The target is a helix-turn-helix domain protein from Methylophaga, possibly a single domain of a longer chain.

Target sequence: MQKKAKNRAEIIEQLKERMNSFKLTVTHDPLVPEWLAADMLRLKSDVFVEIVLLDDCPLKPIYKSGGRFYRLDDIAEFYETYE

The binder is a 122-residue nanobody, with three variable loops (CDR1, CDR2 and CDR3) on a framework.

Starting sequence: DVQLVESGGGSVQAGGSLRLSCAASGRGVRYFIMAWFRQAPGKEREFVVAIFVRSGRTSYADSVKGRFTISVDNAKDTVYLQMNSLKPEDTAVYYCAAVAYLEGTPYRDRYWGLGTQVTVSS

Co-folded model of the target and the binder:
């Protein structure tokens, strides 16, 4: 069964809606906490971390107070590769 | 249910080649990443290679770069590992692994095959 591909804009809108559902502020270039990044990709957290540690993974953590964060655009790019 | 079945293991002299196969099956399963891991006696399981099924992007462990090649045949739901220039230190049980979605579960998870033995003699 072939899966219908979503374009980048549709993916970003979907992810912003997910942020809103958790009452997180959506800015122009949002940073997503790791637990939500894993949830957005429907991955268990330990599996998500293992994938992010692959050398060629486009999804790079940003280290801030409170842990690892990911740019929404990077999550969308990964989603296109993954889905 | 998710099923991963490895084949193609065996014994070979150093410098030789082997090709492993991993047949992936299951109703209501979608595969996103396929990988090979290996475990030598008395050692921890180690990563060998992964492939993102849709994009074809790959990631190899440094110890196998240039010698091993992963490929996927989406029509057959099968992943291959071509192992060339084999060394005694490549001796291990090789496990197929996948990151997959199983219908009716909340999150995508990692699944393992049963493994296939590769023995490289000097």
């Amino acid at each position: 069964m072939q899966k219908k591909a979503k374009n980048r804009a549709e993916i970003i809108e979907q992810l912003k809606e997910r942020m809103n559902s958790f009452k997180l502020t959506v800015t122009h270039d949002p940073l997503v906490p790791e637990w939500l990044a894993a949830d957005m990709l429907r991955l268990k957290s330990d599996v998500f971390v293992e994938i992010v540690l692959l050398d060629d993974c486009p999804l790079k953590p940003i280290y801030k107070s409170g842990g690892r964060f990911y740019r929404l655009d990077d999550i969308a790019e990964f989603y296109e590769t993954y889905e | 249910d998710v099923q991963l079945v490895e084949s193609g293991g065996g014994s070979v002299q150093a410098g030789g080649s082997l090709r492993l196969s991993c047949a992936a099956s299951g109703r209501g399963v979608r595969y996103f990443i396929m990988a090979w891991f290996r475990q030598a006696p008395g050692k921890e399981r180690e990563f060998v290679v992964a492939i993102f099924v849709r994009s074809g992007r790959t990631s190899y462990a440094d110890s196998v770069k240039g010698r091993f090649t992963i490929s996927v045949d989406n029509a057959k739901d099968t992943v291959y590992l071509q192992m060339n220039s084999l060394k005694p230190e490549d001796t291990a049980v090789y496990y197929c692994a996948a990151v997959a979605y199983l219908e009716g579960t909340p999150y995508r998870d990692r699944y393992w095959g049963l493994g296939t033995q590769v023995t490289v003699s000097s």

The target's site combines hydrophobic helix residues (Val47, Ile51, Phe78, Tyr82), loop residues (Arg42, Leu43, Lys44, Leu54) and scattered acids (Asp39, Asp46, Glu50, Asp55, Glu83). Numbering runs sequentially along each chain, without an antibody scheme. All structures here are computed, so every effect on binding is a prediction, not a measurement.

Each candidate mutates the baseline, the best binder so far, and replaces it only if predicted to do better.

What follows from mutating isoleucine 33 to lysine and arginine 108 to threonine? In CDR1, Ile33 rests on target Ile51. In CDR3, Arg108 pairs its backbone with target Arg42 and Lys44, hydrogen-bonds to the Leu41 backbone, touches Tyr82 and forms a salt bridge with Glu83.

Prediction: Computed binding goes down sharply, and no reliable pose emerges. A charge against a hydrophobic residue may be costly, as may shortening residue 108.

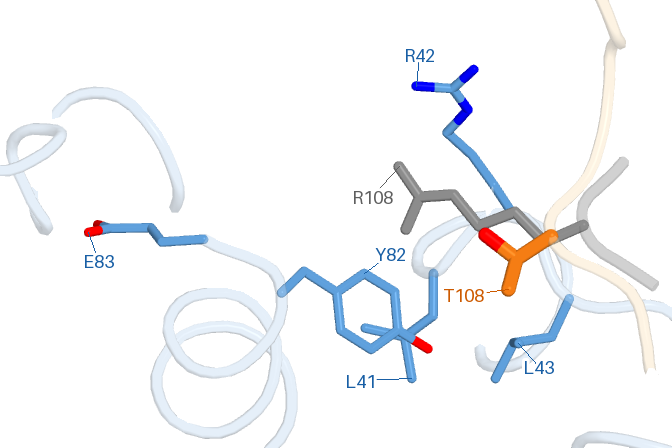
Arginine 108 to threonine near target Arg42, Tyr82 and Glu83, with the old side chain gray, the new one orange and target residues blue. Throughout, dashed lines are the polar contacts of just the one model drawn; only those that persist from model to model count as bonds in the text.

How does a candidate fare with phenylalanine 32 to leucine, phenylalanine 52 to lysine, tyrosine 107 to aspartate and arginine 108 to glycine? Phe32 touches target Tyr82, and Phe52 in CDR2 covers target Ile51, Leu54 and Phe78. Tyr107 hydrogen-bonds to target Asp39, next to Arg108's backbone pairing.

Prediction: This is a predicted loss, with an uncertain pose. Lysine on a hydrophobic patch and aspartate facing another acid are both plausible causes.

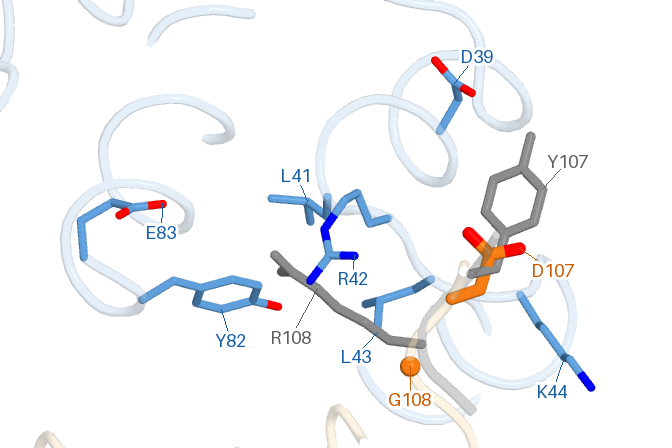
Arginine 108 to glycine and tyrosine 107 to aspartate, with target Asp39, Arg42 and Lys44.

What about alanine 50 to glycine, valine 99 to alanine, arginine 108 to valine and arginine 110 to asparagine? Ala50 grazes target Leu54, Val99 meets target Val47, Arg108 lies along the target's Arg42 loop, and Arg110 forms a salt bridge with target Glu50.

Prediction: Computed binding falls steeply, with no dependable placement. Every side chain shrinks, probably sacrificing packing as well as charge pairing.

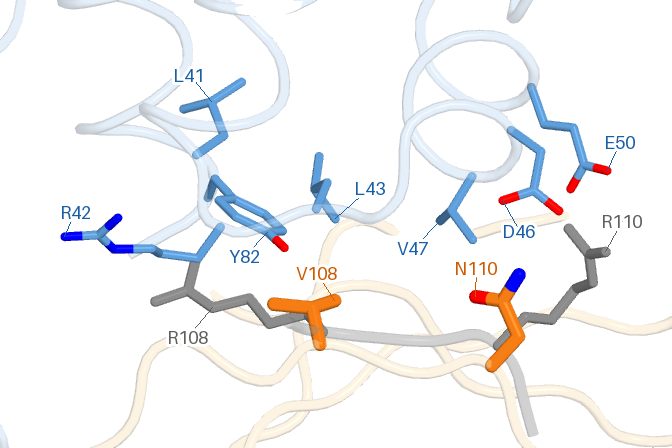
Arginine 108 to valine and arginine 110 to asparagine, laid onto the baseline's pose near target Arg42, Asp46 and Glu50.

What happens with arginine 30 to tyrosine, phenylalanine 32 to lysine, valine 99 to threonine and arginine 110 to tyrosine? Arg30 sits against the like-charged target Lys3. The others contact target Tyr82, Val47 and Glu50, respectively.

Prediction: A large predicted loss follows, and the pose is unresolved. Any relief of repulsion may be outweighed by making hydrophobic contacts polar and removing a salt bridge.

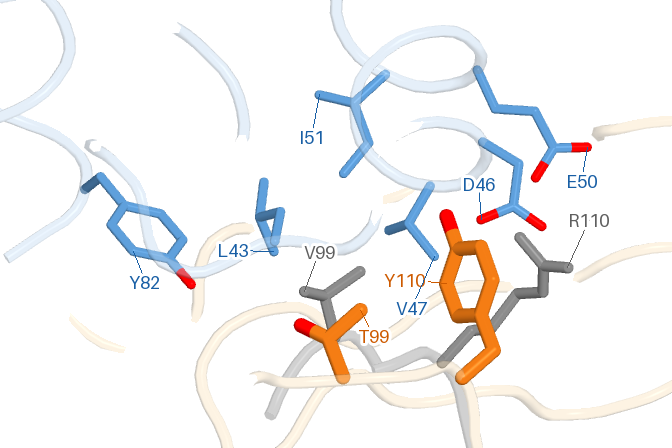
Arginine 110 to tyrosine and valine 99 to threonine, beside target Asp46, Val47 and Glu50.

How does CDR3 respond to tyrosine 101 to leucine and arginine 108 to tyrosine? Tyr101 has no steady contact, while Arg108 holds the target's Arg42 loop and Glu83.

Prediction: Computed binding goes up, and both mutations enter the baseline. Tyr108 gives up the salt bridge but keeps the backbone pairing and packs against target Arg42 and Leu43. Leu101 also reaches Arg42, and binder Phe32 gains target Ile51 and Phe78. Better packing around the loop may explain the gain, though neither mutation is tested alone.

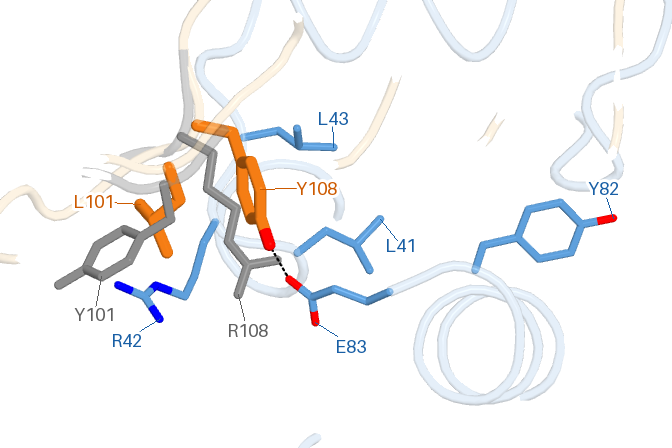
Arginine 108 to tyrosine and tyrosine 101 to leucine, with target Arg42, Leu43 and Glu83.

What comes of phenylalanine 32 to tyrosine, phenylalanine 52 to histidine, valine 53 to alanine and leucine 101 to phenylalanine? Both phenylalanines now contact target Ile51 and Phe78. Val53 has no regular partner, and Leu101 touches target Arg42.

Prediction: The predicted loss is large, leaving no trustworthy pose. More polar rings may suit this hydrophobic patch poorly.

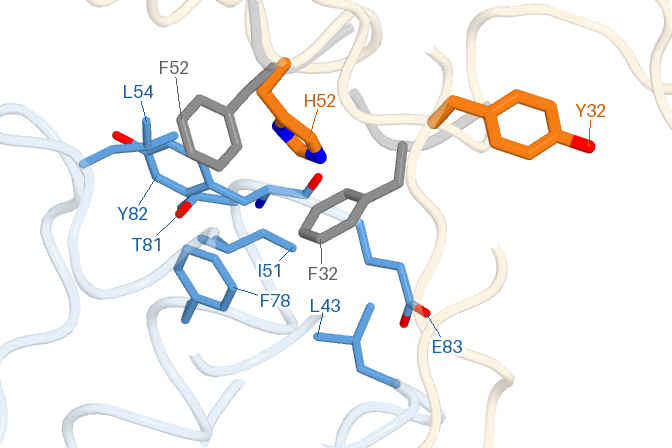
Phenylalanine 52 to histidine and phenylalanine 32 to tyrosine, laid onto the baseline's pose at target Ile51, Phe78 and Tyr82.

Where do arginine 30 to serine, arginine 54 to tyrosine, serine 55 to alanine and serine 59 to leucine lead? Arg30 and Ser55 only brush target Glu83 and Thr81, respectively. Arg54 hydrogen-bonds to the backbone of target Glu83, and Ser59 to target Asp56.

Prediction: Computed binding drops heavily, and the binder's position is uncertain. Losing CDR2's hydrogen bonds is a possible reason.

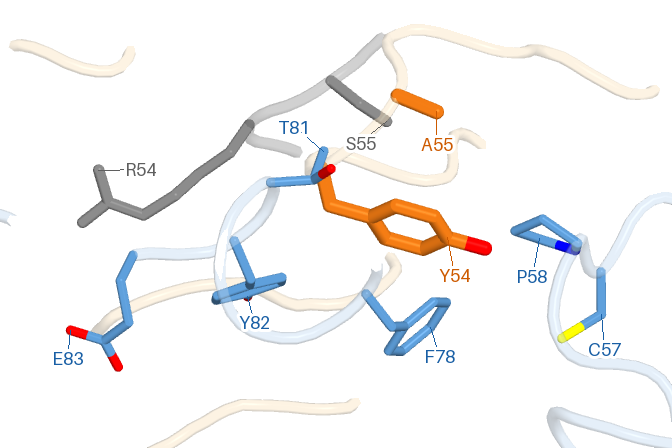
Arginine 54 to tyrosine and serine 55 to alanine, near target Thr81, Tyr82 and Glu83.

What is the effect of alanine 50 to glutamate and tyrosine 108 to glutamate? Ala50 skims target Leu54, and Tyr108 lies against target Arg42 and Leu43.

Prediction: There is a large predicted loss, and the pose shifts. Glu108 keeps the backbone pairing and hydrogen-bonds to target Tyr82, but approaches the like-charged Glu83. Glu50 of the binder barely reaches target Leu54, and both Phe32 and Phe52 lose target Ile51. Added acids probably unsettle the fit on this acid-rich surface.

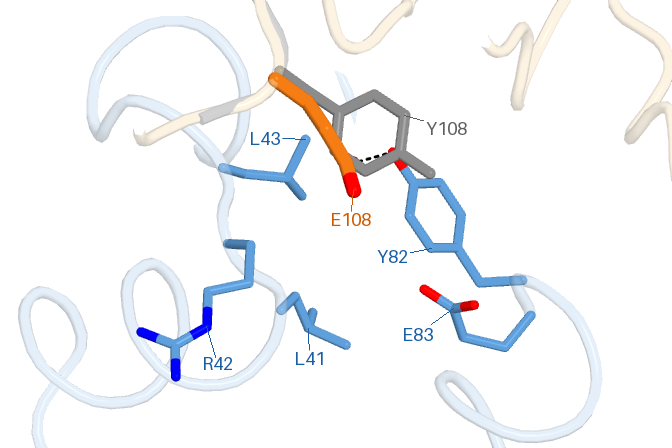
Tyrosine 108 to glutamate, among target Arg42, Leu43, Tyr82 and Glu83.

What if the mutations are arginine 54 to tyrosine and leucine 101 to glutamate? The old residues contact target Glu83 and Arg42, respectively.

Prediction: Computed binding goes far down, without a credible pose. Tyr54 again appears in a losing candidate, suggesting that arginine suits the target's acidic chain end, although Glu101 could also be responsible.

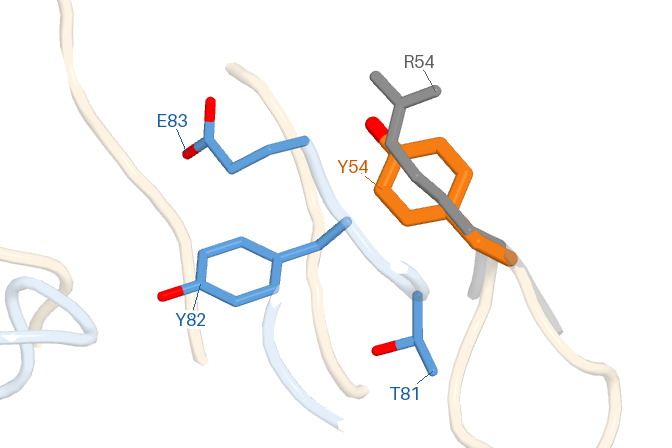
Arginine 54 to tyrosine, beside target Thr81, Tyr82 and Glu83.

How do phenylalanine 32 to lysine, phenylalanine 52 to isoleucine, leucine 101 to valine and arginine 110 to lysine play out? The rings share target Ile51 and Phe78, Leu101 meets target Arg42, and Arg110 bridges target Asp46 and Glu50.

Prediction: They bring a large predicted loss and no settled pose. Lys110 preserves the charge, so disrupted hydrophobic packing seems the likelier cause.

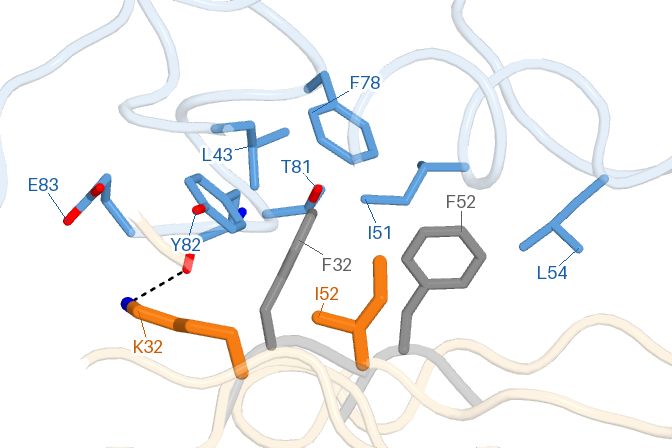
Phenylalanine 32 to lysine and phenylalanine 52 to isoleucine, at target Ile51, Leu54, Phe78 and Tyr82.

What results from serine 59 to aspartate and arginine 110 to phenylalanine? Ser59 hydrogen-bonds to target Asp56, and Arg110 pairs with target Asp46 and Glu50.

Prediction: Computed binding goes down. Asp59 hydrogen-bonds to the backbone of target Asp55 and Asp56 but sits near their negative charges. Phe110 packs against target Val47 and Glu50, with no salt bridges. Poorer charge matching probably outweighs the new contacts.

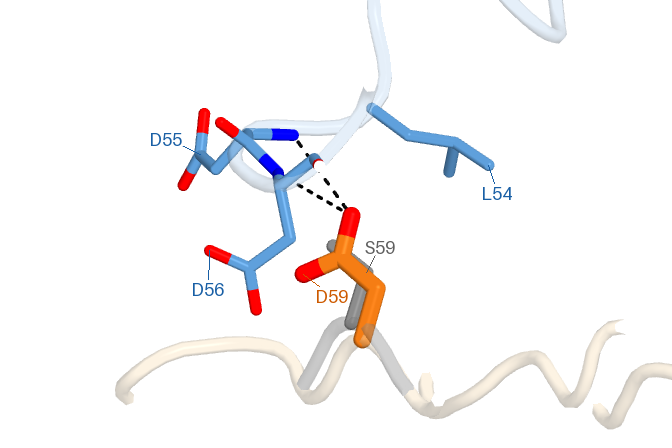
Serine 59 to aspartate, next to target Leu54, Asp55 and Asp56.

What does isoleucine 33 to leucine do by itself? Ile33 rests on target Ile51.

Prediction: It gives a predicted gain and joins the baseline. Leu33 only grazes target Ile51 and Leu54, so its own contacts do not explain the result. Moving the side-chain branch may let neighbours settle: binder Val99 gains target Ile51, Tyr107 packs against target Asp39, and Arg57 hydrogen-bonds to the target Asp56 backbone, although Phe32 leaves target Tyr82.

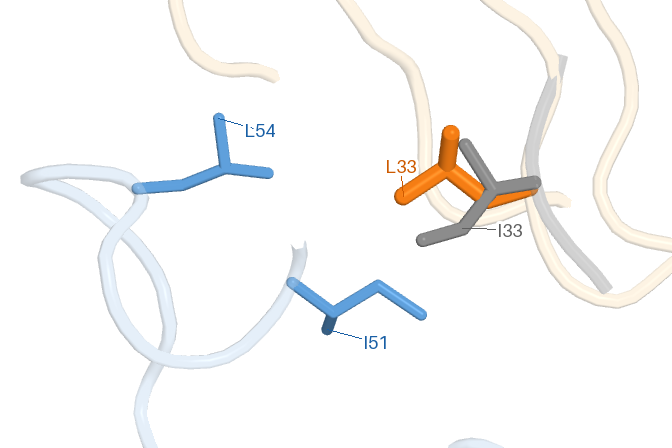
Isoleucine 33 to leucine, with target Ile51 and Leu54.

What changes with phenylalanine 32 to leucine and valine 99 to serine? Phe32 now touches target Ile51, Phe78 and Glu83, while Val99 covers target Val47 and Ile51.

Prediction: Computed binding falls a long way. Leu32 contacts target Tyr82 instead, Ser99 hardly reaches valine's former partners, and binder Phe52 loses target Cys57 and Tyr82. A small polar residue probably leaves the hydrophobic surface at Val47 poorly covered.

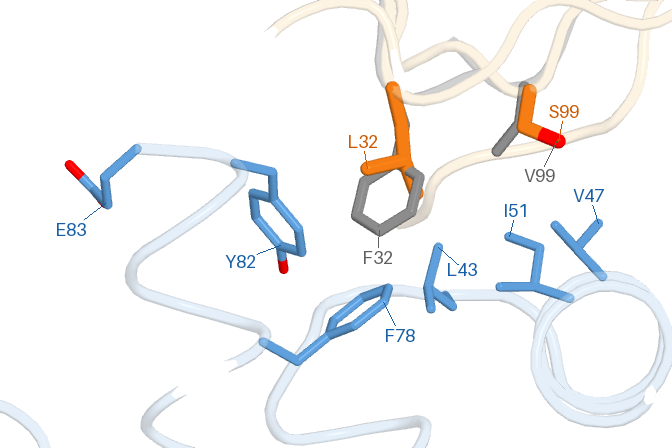
Phenylalanine 32 to leucine and valine 99 to serine, near target Val47, Ile51, Phe78 and Tyr82.

How about arginine 30 to serine with phenylalanine 32 to isoleucine? Arg30 lies against target Met1 and Gln2, and Phe32 against target Ile51, Phe78 and Glu83.

Prediction: The result is a predicted loss. Ser30 makes no lasting contact, Ile32 touches just target Tyr82, and binder Phe52 and Ser55 both lose that tyrosine. Reduced packing may be the cause, with either mutation contributing.

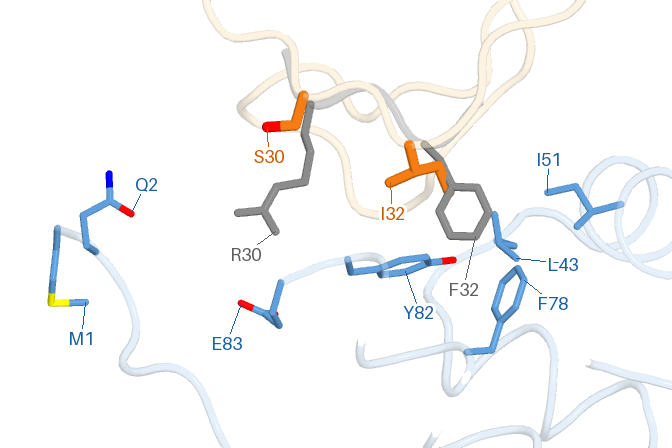
Phenylalanine 32 to isoleucine and arginine 30 to serine, with target Met1, Gln2, Ile51, Phe78 and Tyr82.

What do arginine 30 to proline and phenylalanine 52 to leucine produce? Arg30 touches the start of the target chain, and Phe52 spans target Ile51, Leu54, Cys57, Phe78 and Tyr82.

Prediction: Computed binding goes down markedly. Pro30 has no steady partner, and Leu52 retains only target Phe78 and Tyr82. Leucine appears too small to span the patch, though proline may also distort CDR1.

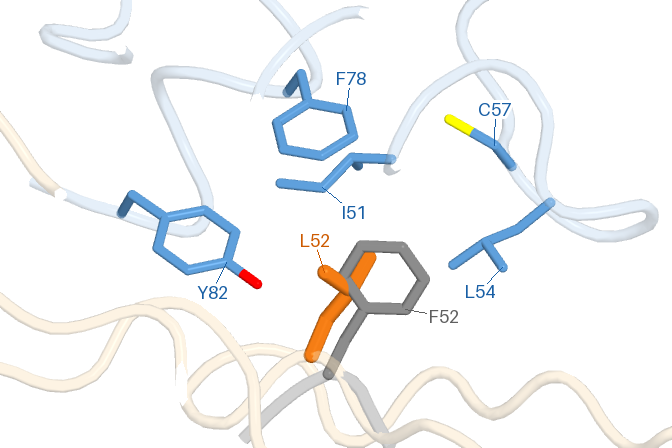
Phenylalanine 52 to leucine, amid target Ile51, Leu54, Cys57, Phe78 and Tyr82.

How does a candidate do with phenylalanine 32 to leucine, methionine 34 to phenylalanine, serine 55 to asparagine and arginine 57 to serine? Phe32 contacts target Ile51, Phe78 and Glu83, while Met34 has no steady contact. Ser55 and Arg57 touch target Tyr82, and Arg57 also meets target Pro58 and the Asp56 backbone.

Prediction: Computed binding goes up, and all four are carried forward. Leu32 and Asn55 pack against target Tyr82, Ser57 grazes it, and Phe34 makes no regular contact. Binder Leu33 and Ala50 close onto target Ile51 and Leu54, and Ser59 switches to the target Asp55 backbone. Leu32 also appears in losing candidates, so the gain may depend on its companions.

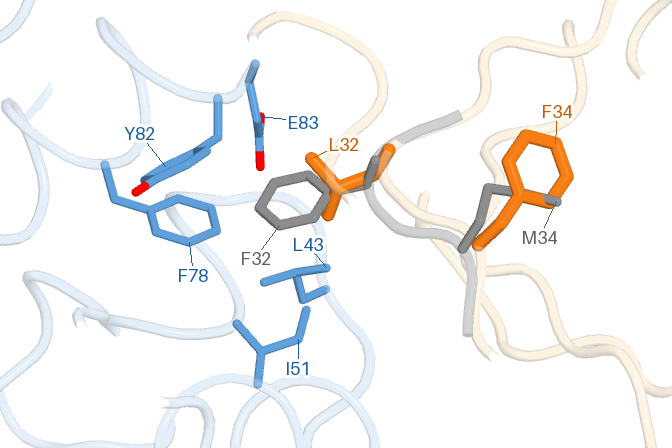
Phenylalanine 32 to leucine and methionine 34 to phenylalanine, near target Ile51, Phe78 and Tyr82.

What follows from leucine 32 to isoleucine and tyrosine 107 to isoleucine? Leu32 touches target Tyr82. Tyr107 hydrogen-bonds to target Asp39 and lies along Arg42, Leu43 and Lys44.

Prediction: The predicted loss is large. Ile32 keeps target Tyr82, but binder Phe52, Arg54 and Asn55 lose it. Ile107 retains only target Leu43 and Lys44. Losing tyrosine's reach and hydroxyl is a likely cost, though Ile32 may share the blame.

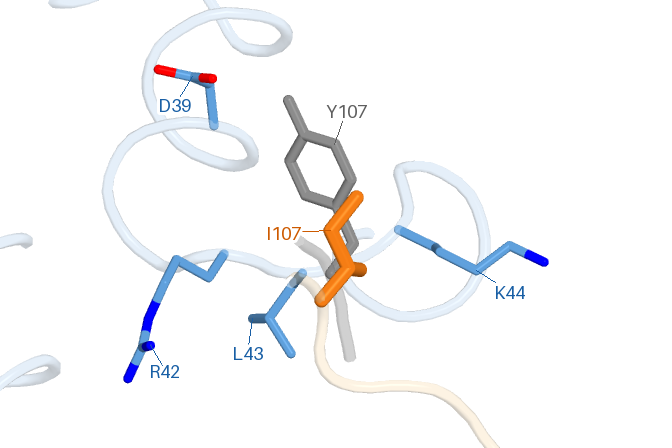
Tyrosine 107 to isoleucine, beside target Asp39, Arg42, Leu43 and Lys44.

The best design overall carries Leu32, Leu33, Phe34, Asn55, Ser57, Leu101 and Tyr108. Its computed binding is far above the starting nanobody's, and its interface is modelled with confidence.

Final sequence: DVQLVESGGGSVQAGGSLRLSCAASGRGVRYLLFAWFRQAPGKEREFVVAIFVRNGSTSYADSVKGRFTISVDNAKDTVYLQMNSLKPEDTAVYYCAAVALLEGTPYYDRYWGLGTQVTVSS

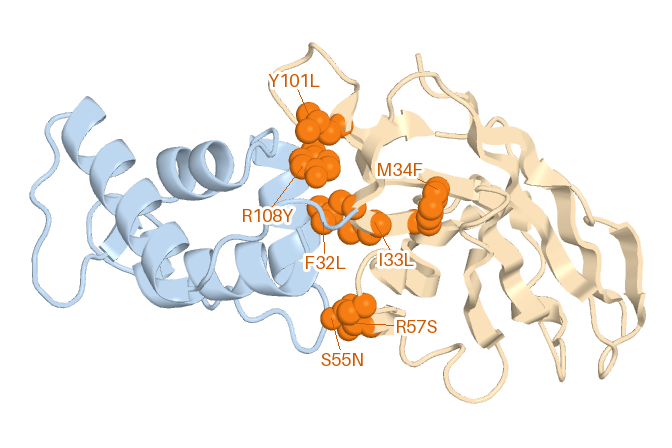
The whole final complex, with the target pale blue, the binder pale orange and side chains that differ from the start as orange spheres.

For this target, the predictions favor hydrophobic cover at the centre of the site: binder Phe52 across target Ile51, Leu54, Phe78 and Tyr82, Leu33 on target Ile51, and Val99 on target Val47. Binder Leu32 and Asn55, in the combination tested, flank target Tyr82. Along the target's Arg42 loop, they favor tyrosines at binder positions 107 and 108, the first bonding to target Asp39 and the second pairing backbone to backbone.

Around the rim, the favored design matches charges and hydrogen bonds: binder Arg110 with target Asp46 and Glu50, Asp109 with target Lys44, Lys65 and Ser59 with target Asp55, and Arg54 with the backbone of target Glu80 and Glu83. The predictions argue against charged or polar residues on the hydrophobic patch, new acids beside the target's own, and smaller side chains at binder positions 52, 99 and 107. Most of these preferences are inferred from grouped mutations, and only Leu33 is tested alone.